# Side-chain replacements in a minibinder for the Terapinvirus head-to-tail adaptor

The starting design was a 70-residue minibinder, modelled with its first and third helices lying against the head-to-tail adaptor of Terapinvirus. All structures here were predicted, and all judgements of binding were computed from their interfaces rather than measured.

Target sequence: MAEAGAIEDVKDLLPAENDWTDDKIGAKLDAGRTVFGVVQNYWESQAARFHAAMDVNESGSVRSFSRLYDNALKQAEYWSSRVAKEEEDNEDPPIDHATIHLATRL

Starting binder sequence: SPRKNRQIEAAEIFTFLIKQFDPDLTDLYARADDLIKAFANAPDGSEEAARLYDAIMETAQEAAEKALQN

In silico complex, binder last:
């Protein structure tokens, strides 16, 4: 069972307005994801939801929605890089500097 | 209708995603929610449903533009 501290650590990293419950977060941790891995999964989920919504609702204002979608993807990529670094050396820089480096995958 | 359900879901996802970037636009989010409820109740394929859907998307676009200003 996931520790209450880890669930709170995930919640501290998620947007205040999110629809993930403690039970859902705990299940993801119990499945073997690290705190950073759960945050990565959150943004992957949100990006996928946004992308599907854009496909249904083509409009003339695509530019603004496209930029928000891109930002969600950059969040997921950032946290993916944090997971990879965590697996290598188990010590990470402060989380509050969510600087979106273009983790440039070409 | 499956199409109407997908439209409602997409509108809810747009506003939710925008809210994650700027939660303080509460008046716009409340307006979008009210329009979504009205859209859900409008007859499928009606002119009223089409106008309500356009109003939802205009409201979401306004919120998106404001969220991106910072």
């Amino acid at each position: 069972m996931a520790e209450a501290g880890a669930i709170e650590d995930v919640k501290d990293l998620l947007p205040a307005e999110n629809d993930w419950t403690d039970d859902k977060i705990g299940a993801k941790l119990d499945a073997g994801r690290t705190v950073f891995g759960v945050v990565q999964n959150y943004w992957e989920s949100q990006a996928a939801r946004f992308h599907a919504a854009m496909d249904v609702n083509e409009s003339g204002s695509v530019r603004s929605f496209s930029r928000l979608y891109d930002n969600a993807l950059k969040q997921a990529e950032y946290w993916s890089s944090r997971v990879a670094k965590e697996e290598e050396d188990n010590e990470d820089p402060p989380i509050d500097h969510a600087t979106i480096h273009l983790a440039t995958r070409l | 209708s499956p199409r109407k359900n997908r439209q409602i879901e997409a509108a809810e996802i747009f506003t939710f995603l925008i809210k994650q970037f700027d939660p303080d636009l509460t008046d716009l989010y409340a307006r979008a929610d009210d329009l979504i409820k009205a859209f859900a109740n409008a007859p499928d394929g009606s002119e009223e449903a089409a106008r309500l859907y356009d109003a939802i998307m205009e409201t979401a676009q306004e919120a998106a533009e404001k969220a991106l200003q910072n």

Along binder helix 1, Arg6 rested on target Val56, Ile13 on target Arg49, and Leu17 on target Gln46 and Phe50. Binder Phe14 lay among target Phe50, Ala53, Met54, Asn57 and Phe65, while binder Phe16 covered the target loop from Glu17 to Asp19. Further along, binder Gln20 touched target Pro15 and hydrogen-bonded to target Tyr42, and binder Phe21 met target Trp43, Leu68 and Asn71.

From binder helix 3, Met57, Ala60 and Ala64 converged on target Phe65. Binder Gln61 hydrogen-bonded to target Ser64, and binder Leu68 leaned on target Ser64, Arg67 and Leu68. Each variant was made from, and compared with, the best design so far, called the incumbent.

## 1. F16N

The replacement F16N, in helix 1, left predicted affinity about the same. The phenylalanine had covered target Glu17, Asn18 and Asp19, whereas asparagine only grazed target Glu17, Asp19 and Gln46. The hydrogen bond from binder Gln61 to target Ser64 also disappeared. An aromatic ring apparently gained little from this polar, acidic loop. The starting design remained the incumbent.

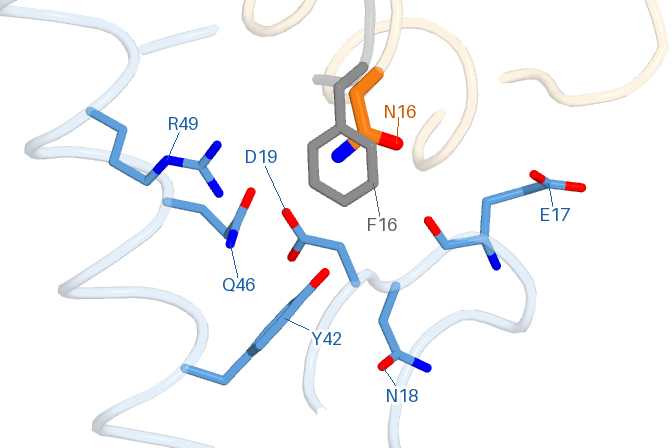
F16N beside target Glu17, Asn18 and Asp19, with the old side chain in gray, the new one in orange and target residues in blue. In every panel, a dashed line is a polar contact in that particular model; the discussion ignores those that don't recur across predictions.

## 2. F14Y

With F14Y in helix 1, predicted affinity fell, and the variant was set aside. Binder Phe14 had occupied a largely nonpolar patch that included target Phe50, Ala53, Met54 and Phe65. The variant could not be placed reliably, but the added hydroxyl may have lacked either room or a hydrogen-bonding partner there.

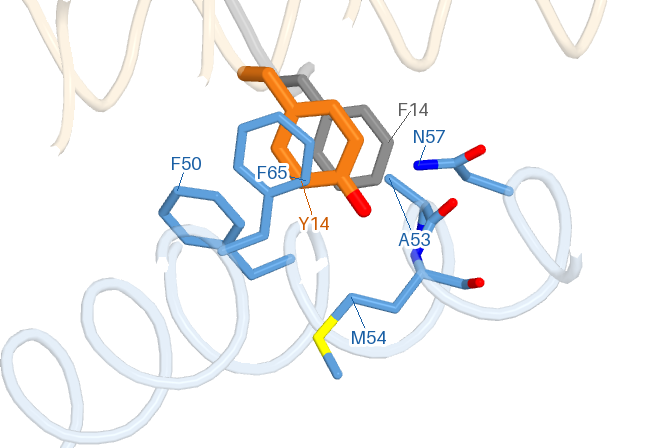
F14Y among target Phe50, Ala53, Met54, Asn57 and Phe65.

## 3. L68K

L68K, in helix 3, lowered predicted affinity sharply. The binder's leucine had rested against target Ser64, Arg67 and Leu68, and no dependable binding arrangement emerged with lysine. A positive charge would probably suit neither the target's arginine nor its hydrophobic leucine. The binder kept Leu68.

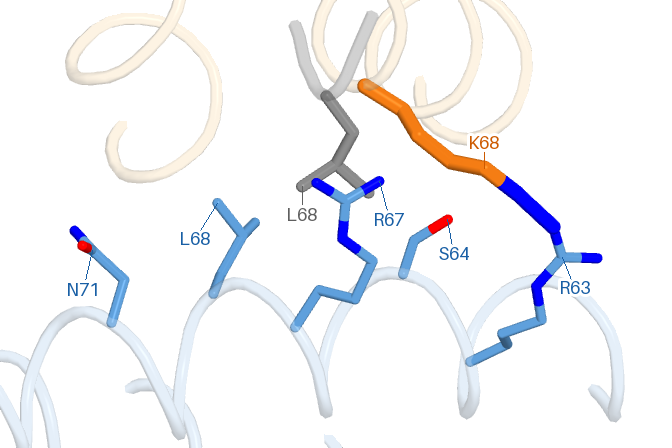
Binder L68K near target Ser64, Arg67 and Leu68.

## 4. A64H and E65Q

A64H and E65Q were made together in helix 3, and predicted affinity fell steeply. Binder Ala64 had sat against target Phe65, while binder Glu65 only brushed target Ser64. The variant's position on the target was uncertain. Crowding by the much larger histidine was a plausible cause, although this pair alone could not separate the two effects. Neither replacement was kept.

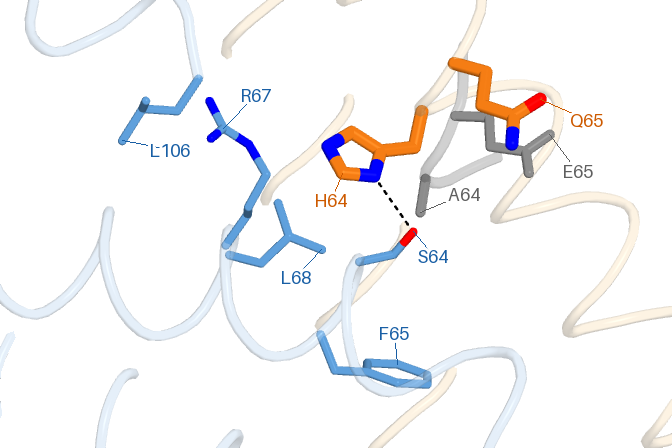
A64H and E65Q with target Ser64, Phe65, Arg67 and Leu68.

## 5. A11L

The helix 1 replacement A11L raised predicted affinity, and the variant became the incumbent. Alanine had made no steady contact with the target, whereas leucine just reached target Asn57. Elsewhere, binder Ile18 came to rest on target Leu68, and binder Gln61 exchanged its hydrogen bond to target Ser64 for packing against target Val62 and Phe65. Since the leucine's own contact was so light, some of the benefit may have come from a small shift in how the binder sat.

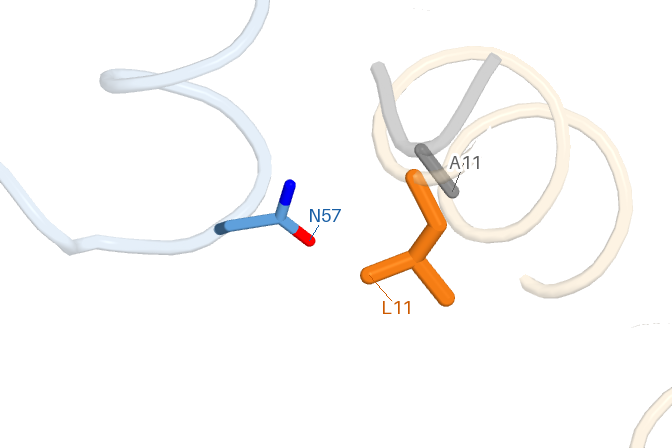
A11L beside target Asn57.

## 6. L11F

At the same position, L11F produced a large rise in predicted affinity. Where leucine had only skimmed target Asn57, phenylalanine packed against it, and binder Tyr53 in helix 3 gained a hydrogen bond to the backbone of that same residue. A broad, flat ring can lie against an amide more fully than a branched aliphatic chain, and it may also have steadied the backbone for the new bond. This variant took over as the incumbent.

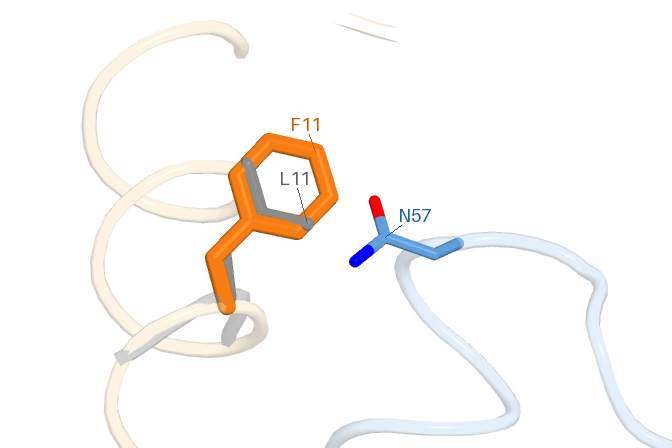
L11F next to target Asn57.

## 7. F14M and L17V

When F14M and L17V were combined in helix 1, predicted affinity rose. Binder Met14 retained the ring's contacts with target Phe50, Ala53, Met54 and Phe65, but not the one with target Asn57. Binder Val17 lay against target Phe50, as leucine had in the incumbent. Flexible methionine and compact valine may have fitted this nonpolar surface more comfortably, though neither could be credited separately. Both joined Phe11 in the new incumbent.

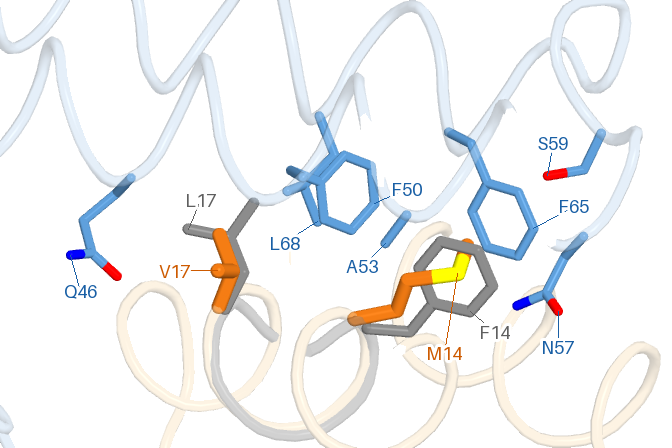
F14M and L17V with target Gln46, Phe50, Ala53, Asn57 and Phe65.

## 8. A10Q

A10Q, in helix 1, caused a large fall in predicted affinity and was not retained. In the incumbent, the methyl group of binder Ala10 nestled against target Ala53 and Val56. The glutamine variant yielded no trustworthy model of the complex. This close, nonpolar contact probably had little space for a long polar side chain.

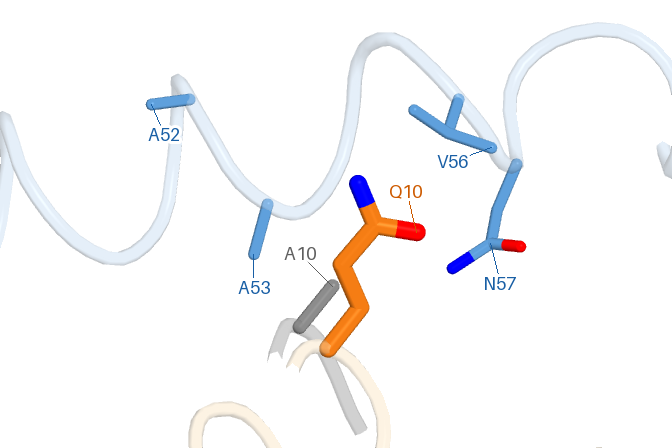
A10Q facing target Ala52, Ala53, Val56 and Asn57.

## 9. M57D

After M57D in helix 3, predicted affinity was essentially unchanged, and the incumbent stood. Methionine had lain against target Ser59 and Phe65, which the shorter aspartate scarcely reached. Tolerance of both lost packing and a new negative charge suggested that this position contributed little, perhaps because it remained partly open to solvent.

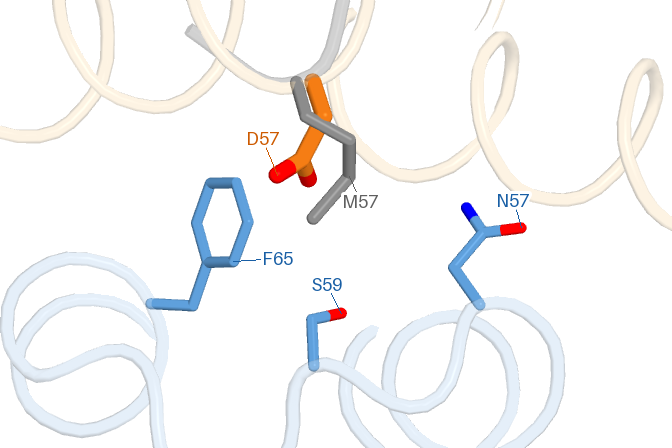
M57D near target Asn57, Ser59 and Phe65.

## 10. E65N

E65N, also in helix 3, sent predicted affinity far down. Glutamate had made only glancing contact with target Ser64, whereas asparagine hydrogen-bonded to it. Meanwhile, binder Met14 lost its contact with target Met54. These modest changes did not readily explain so large a fall, but they showed that a new hydrogen bond need not improve a design. Binder Glu65 was retained.

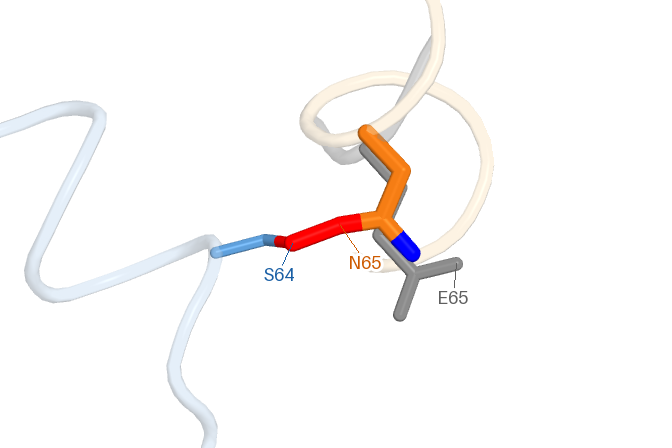
E65N beside target Ser64.

## 11. I13V

The replacement I13V in helix 1 made little difference to predicted affinity. Valine preserved isoleucine's contacts with target Arg49 and Ala53. Both side chains are hydrophobic and branched at the beta carbon, and the extra carbon of isoleucine seemed dispensable. The incumbent was unchanged.

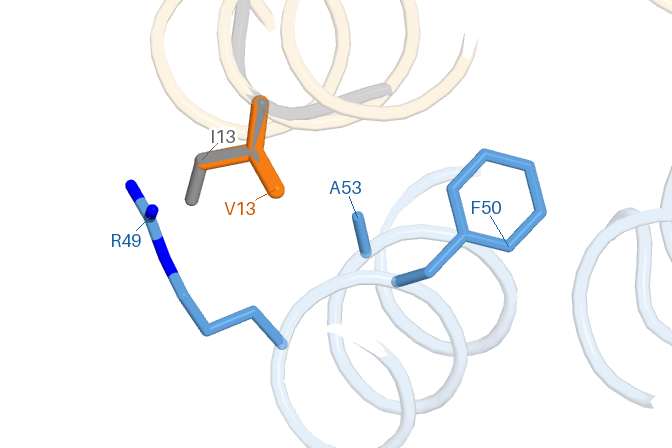
I13V with target Arg49, Phe50 and Ala53.

## 12. I18K and M57R

Pairing I18K in helix 1 with M57R in helix 3 greatly reduced predicted affinity. Binder Ile18 had touched target Leu68, and binder Met57 had touched target Ser59 and Phe65. The variant found no well-defined position on the target and was dropped. The earlier tolerance of aspartate at binder position 57 cast suspicion on the lysine, which put a charge at a hydrophobic contact, but the bulky arginine could also have contributed.

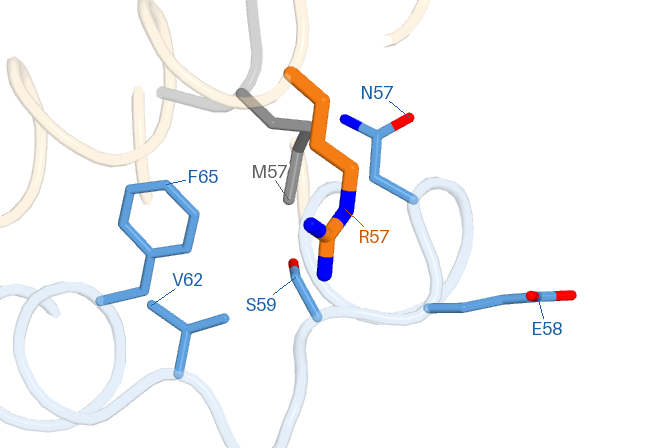
M57R, with the variant laid onto the incumbent's pose, near target Glu58, Ser59, Val62 and Phe65.

## 13. Q20N and Y53K

With Q20N in helix 1 and Y53K in helix 3, predicted affinity dropped markedly, so neither was carried forward. In the incumbent, binder Gln20 rested on target Pro15 and Tyr42 and hydrogen-bonded to target Tyr42 and Gln46, while binder Tyr53 bonded to the backbone of target Asn57. The variant's contacts could not be assigned with confidence. Shortening the amide or removing the phenol could each have disturbed these bonds, which depend on distance and direction.

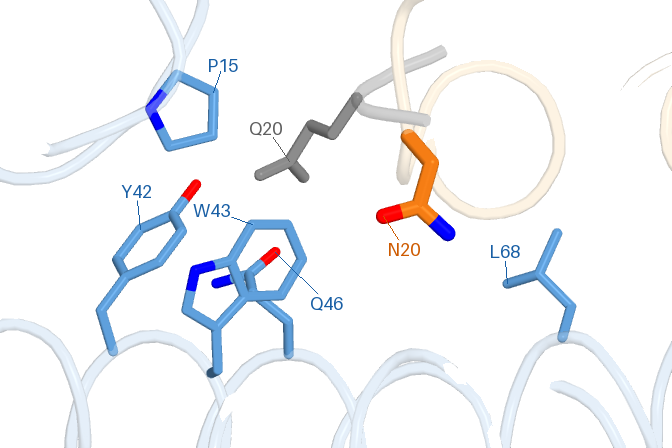
Q20N, with the variant superimposed on the incumbent's pose, beside target Pro15, Tyr42, Trp43 and Gln46.

## 14. E65Q

On its own, E65Q left predicted affinity roughly level, and the incumbent stayed. Glutamine, like glutamate, only brushed target Ser64. The negative charge at this helix 3 position therefore seemed unnecessary, while the fall with asparagine might have reflected its shorter reach or its lower tendency to form a helix. The result also pointed to A64H as the likely source of the loss in variant 4.

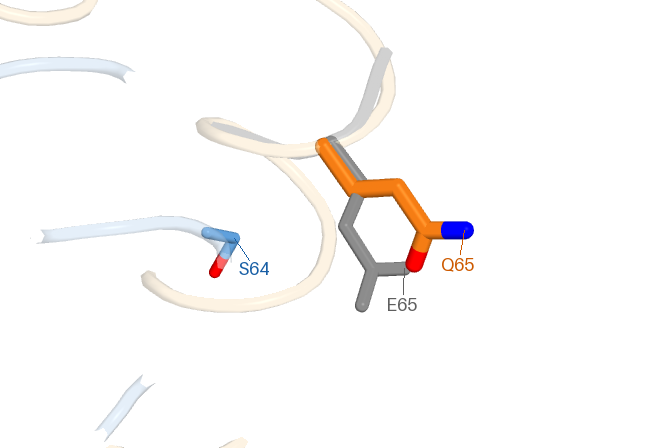
E65Q next to target Ser64.

## 15. A64Q

A64Q brought a steep fall in predicted affinity and was discarded. Binder Ala64, in helix 3, had fitted closely against target Ser64 and Phe65, and the glutamine variant could not be seated convincingly. Taken with the histidine variant, this suggested that the helix approached the target too closely here to accommodate a large polar side chain.

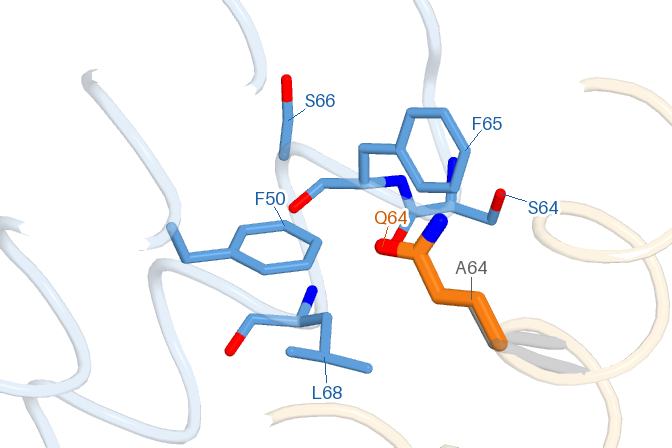
A64Q, with the variant overlaid on the incumbent's pose, among target Phe50, Ser64, Phe65 and Leu68.

## 16. Q20N and A60L

Q20N in helix 1, combined with A60L in helix 3, had no clear effect on predicted affinity and did not displace the incumbent. Asparagine kept the packing with target Pro15 and Tyr42 and the hydrogen bond to the latter, lost the bond to target Gln46, and added contact with target Trp43. Leucine lay against target Phe65, as alanine had. Binder Val17 gained contact with target Gln46, while binder Met14 lost target Met54.

Unless the leucine had compensated for it, the shorter amide was tolerated, making Y53K the likelier cause of the fall in variant 13.

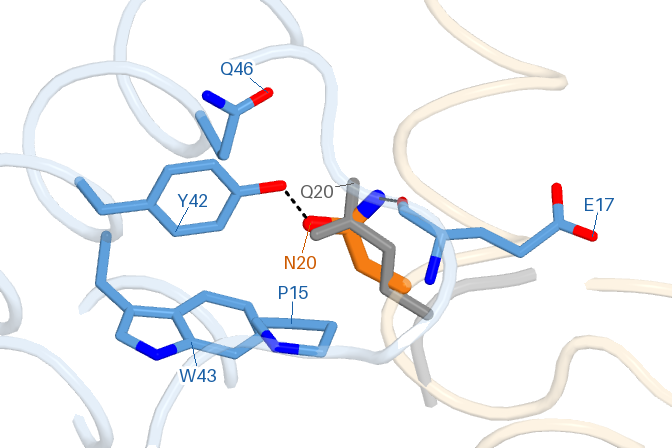
Q20N with target Pro15, Tyr42, Trp43 and Gln46.

## 17. Q61K

With Q61K in helix 3, predicted affinity held about steady, and the incumbent kept its glutamine. Both side chains lay along target Val62 and Phe65. That contact probably relied on the methylene groups they share, leaving the tip free to be either an amide or an amine.

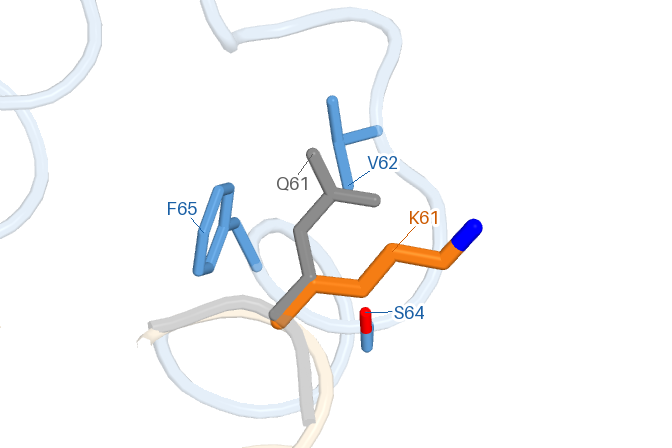
Q61K alongside target Val62, Ser64 and Phe65.

## 18. Q20R and Y53W

The variant carrying Q20R in helix 1 and Y53W in helix 3 fell far below the incumbent in predicted affinity. Binder Gln20 had hydrogen-bonded to target Tyr42 and Gln46, and binder Tyr53 to the backbone of target Asn57. No reliable complex was obtained for comparison. Arginine may have been too long for its site, and tryptophan lacks tyrosine's hydroxyl, so either could have been responsible. Both were set aside.

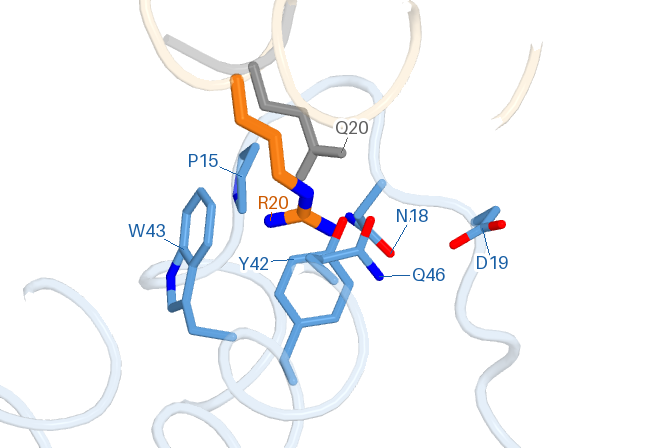
Q20R, with the variant placed in the incumbent's pose, near target Pro15, Tyr42, Trp43 and Gln46.

## 19. D24N

D24N, in a binder loop, lowered predicted affinity substantially and was not adopted. Binder Asp24 had no persistent contact with the target, and the variant's placement was uncertain, so contacts did not explain the result. The aspartate may have helped to shape the loop following helix 1.

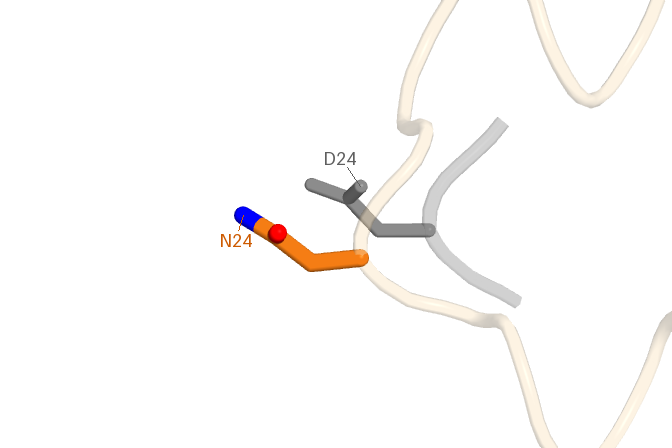
D24N, with no target residue close enough to be drawn.

## What the target favored

The best design was variant 7, which differed from the start by A11F, F14M and L17V. Its predicted affinity was far above that of the starting design, and its interface was modelled with confidence.

Final binder sequence: SPRKNRQIEAFEIMTFVIKQFDPDLTDLYARADDLIKAFANAPDGSEEAARLYDAIMETAQEAAEKALQN

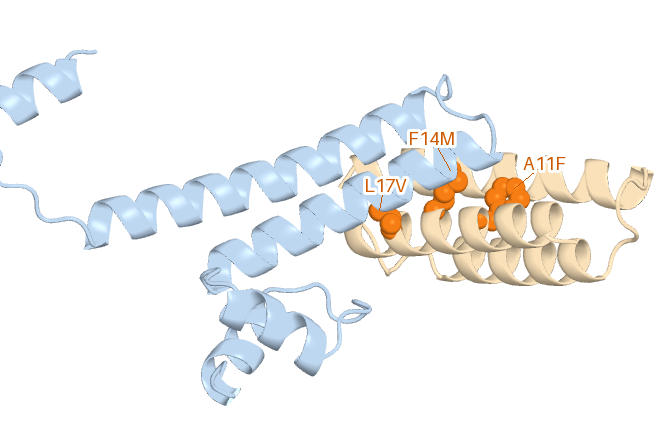
The whole final complex, with the target in pale blue, the binder in pale orange and the side chains changed by A11F, F14M and L17V as orange spheres.

The predictions favored a hydrophobic binder face over target Phe50, Ala53, Met54 and Phe65, best supplied by Met14 and Val17 as a pair. They also favored an aromatic ring at binder position 11 against target Asn57, accompanied by the hydrogen bond from binder Tyr53. Small side chains were preferred at binder positions 10 and 64, and nonpolar ones at 68 and probably 18. An amide at binder position 20 suited target Tyr42. Binder Phe21, lying against target Trp43, Leu68, Asn71 and Ala72, and binder Lys19, in a salt bridge with target Glu17, extended the modelled interface but were never varied.

Binder positions 13, 16, 57 and 61 each tolerated a replacement without gain, as did 60 alongside Q20N. The predictions argued against large polar residues at binder positions 10 and 64, tyrosine at 14, lysine at 68, and asparagine at 24 or 65. The evidence against lysine at 18, arginine at 20 or 57, and replacing binder Tyr53 was less direct, because it came only from paired replacements.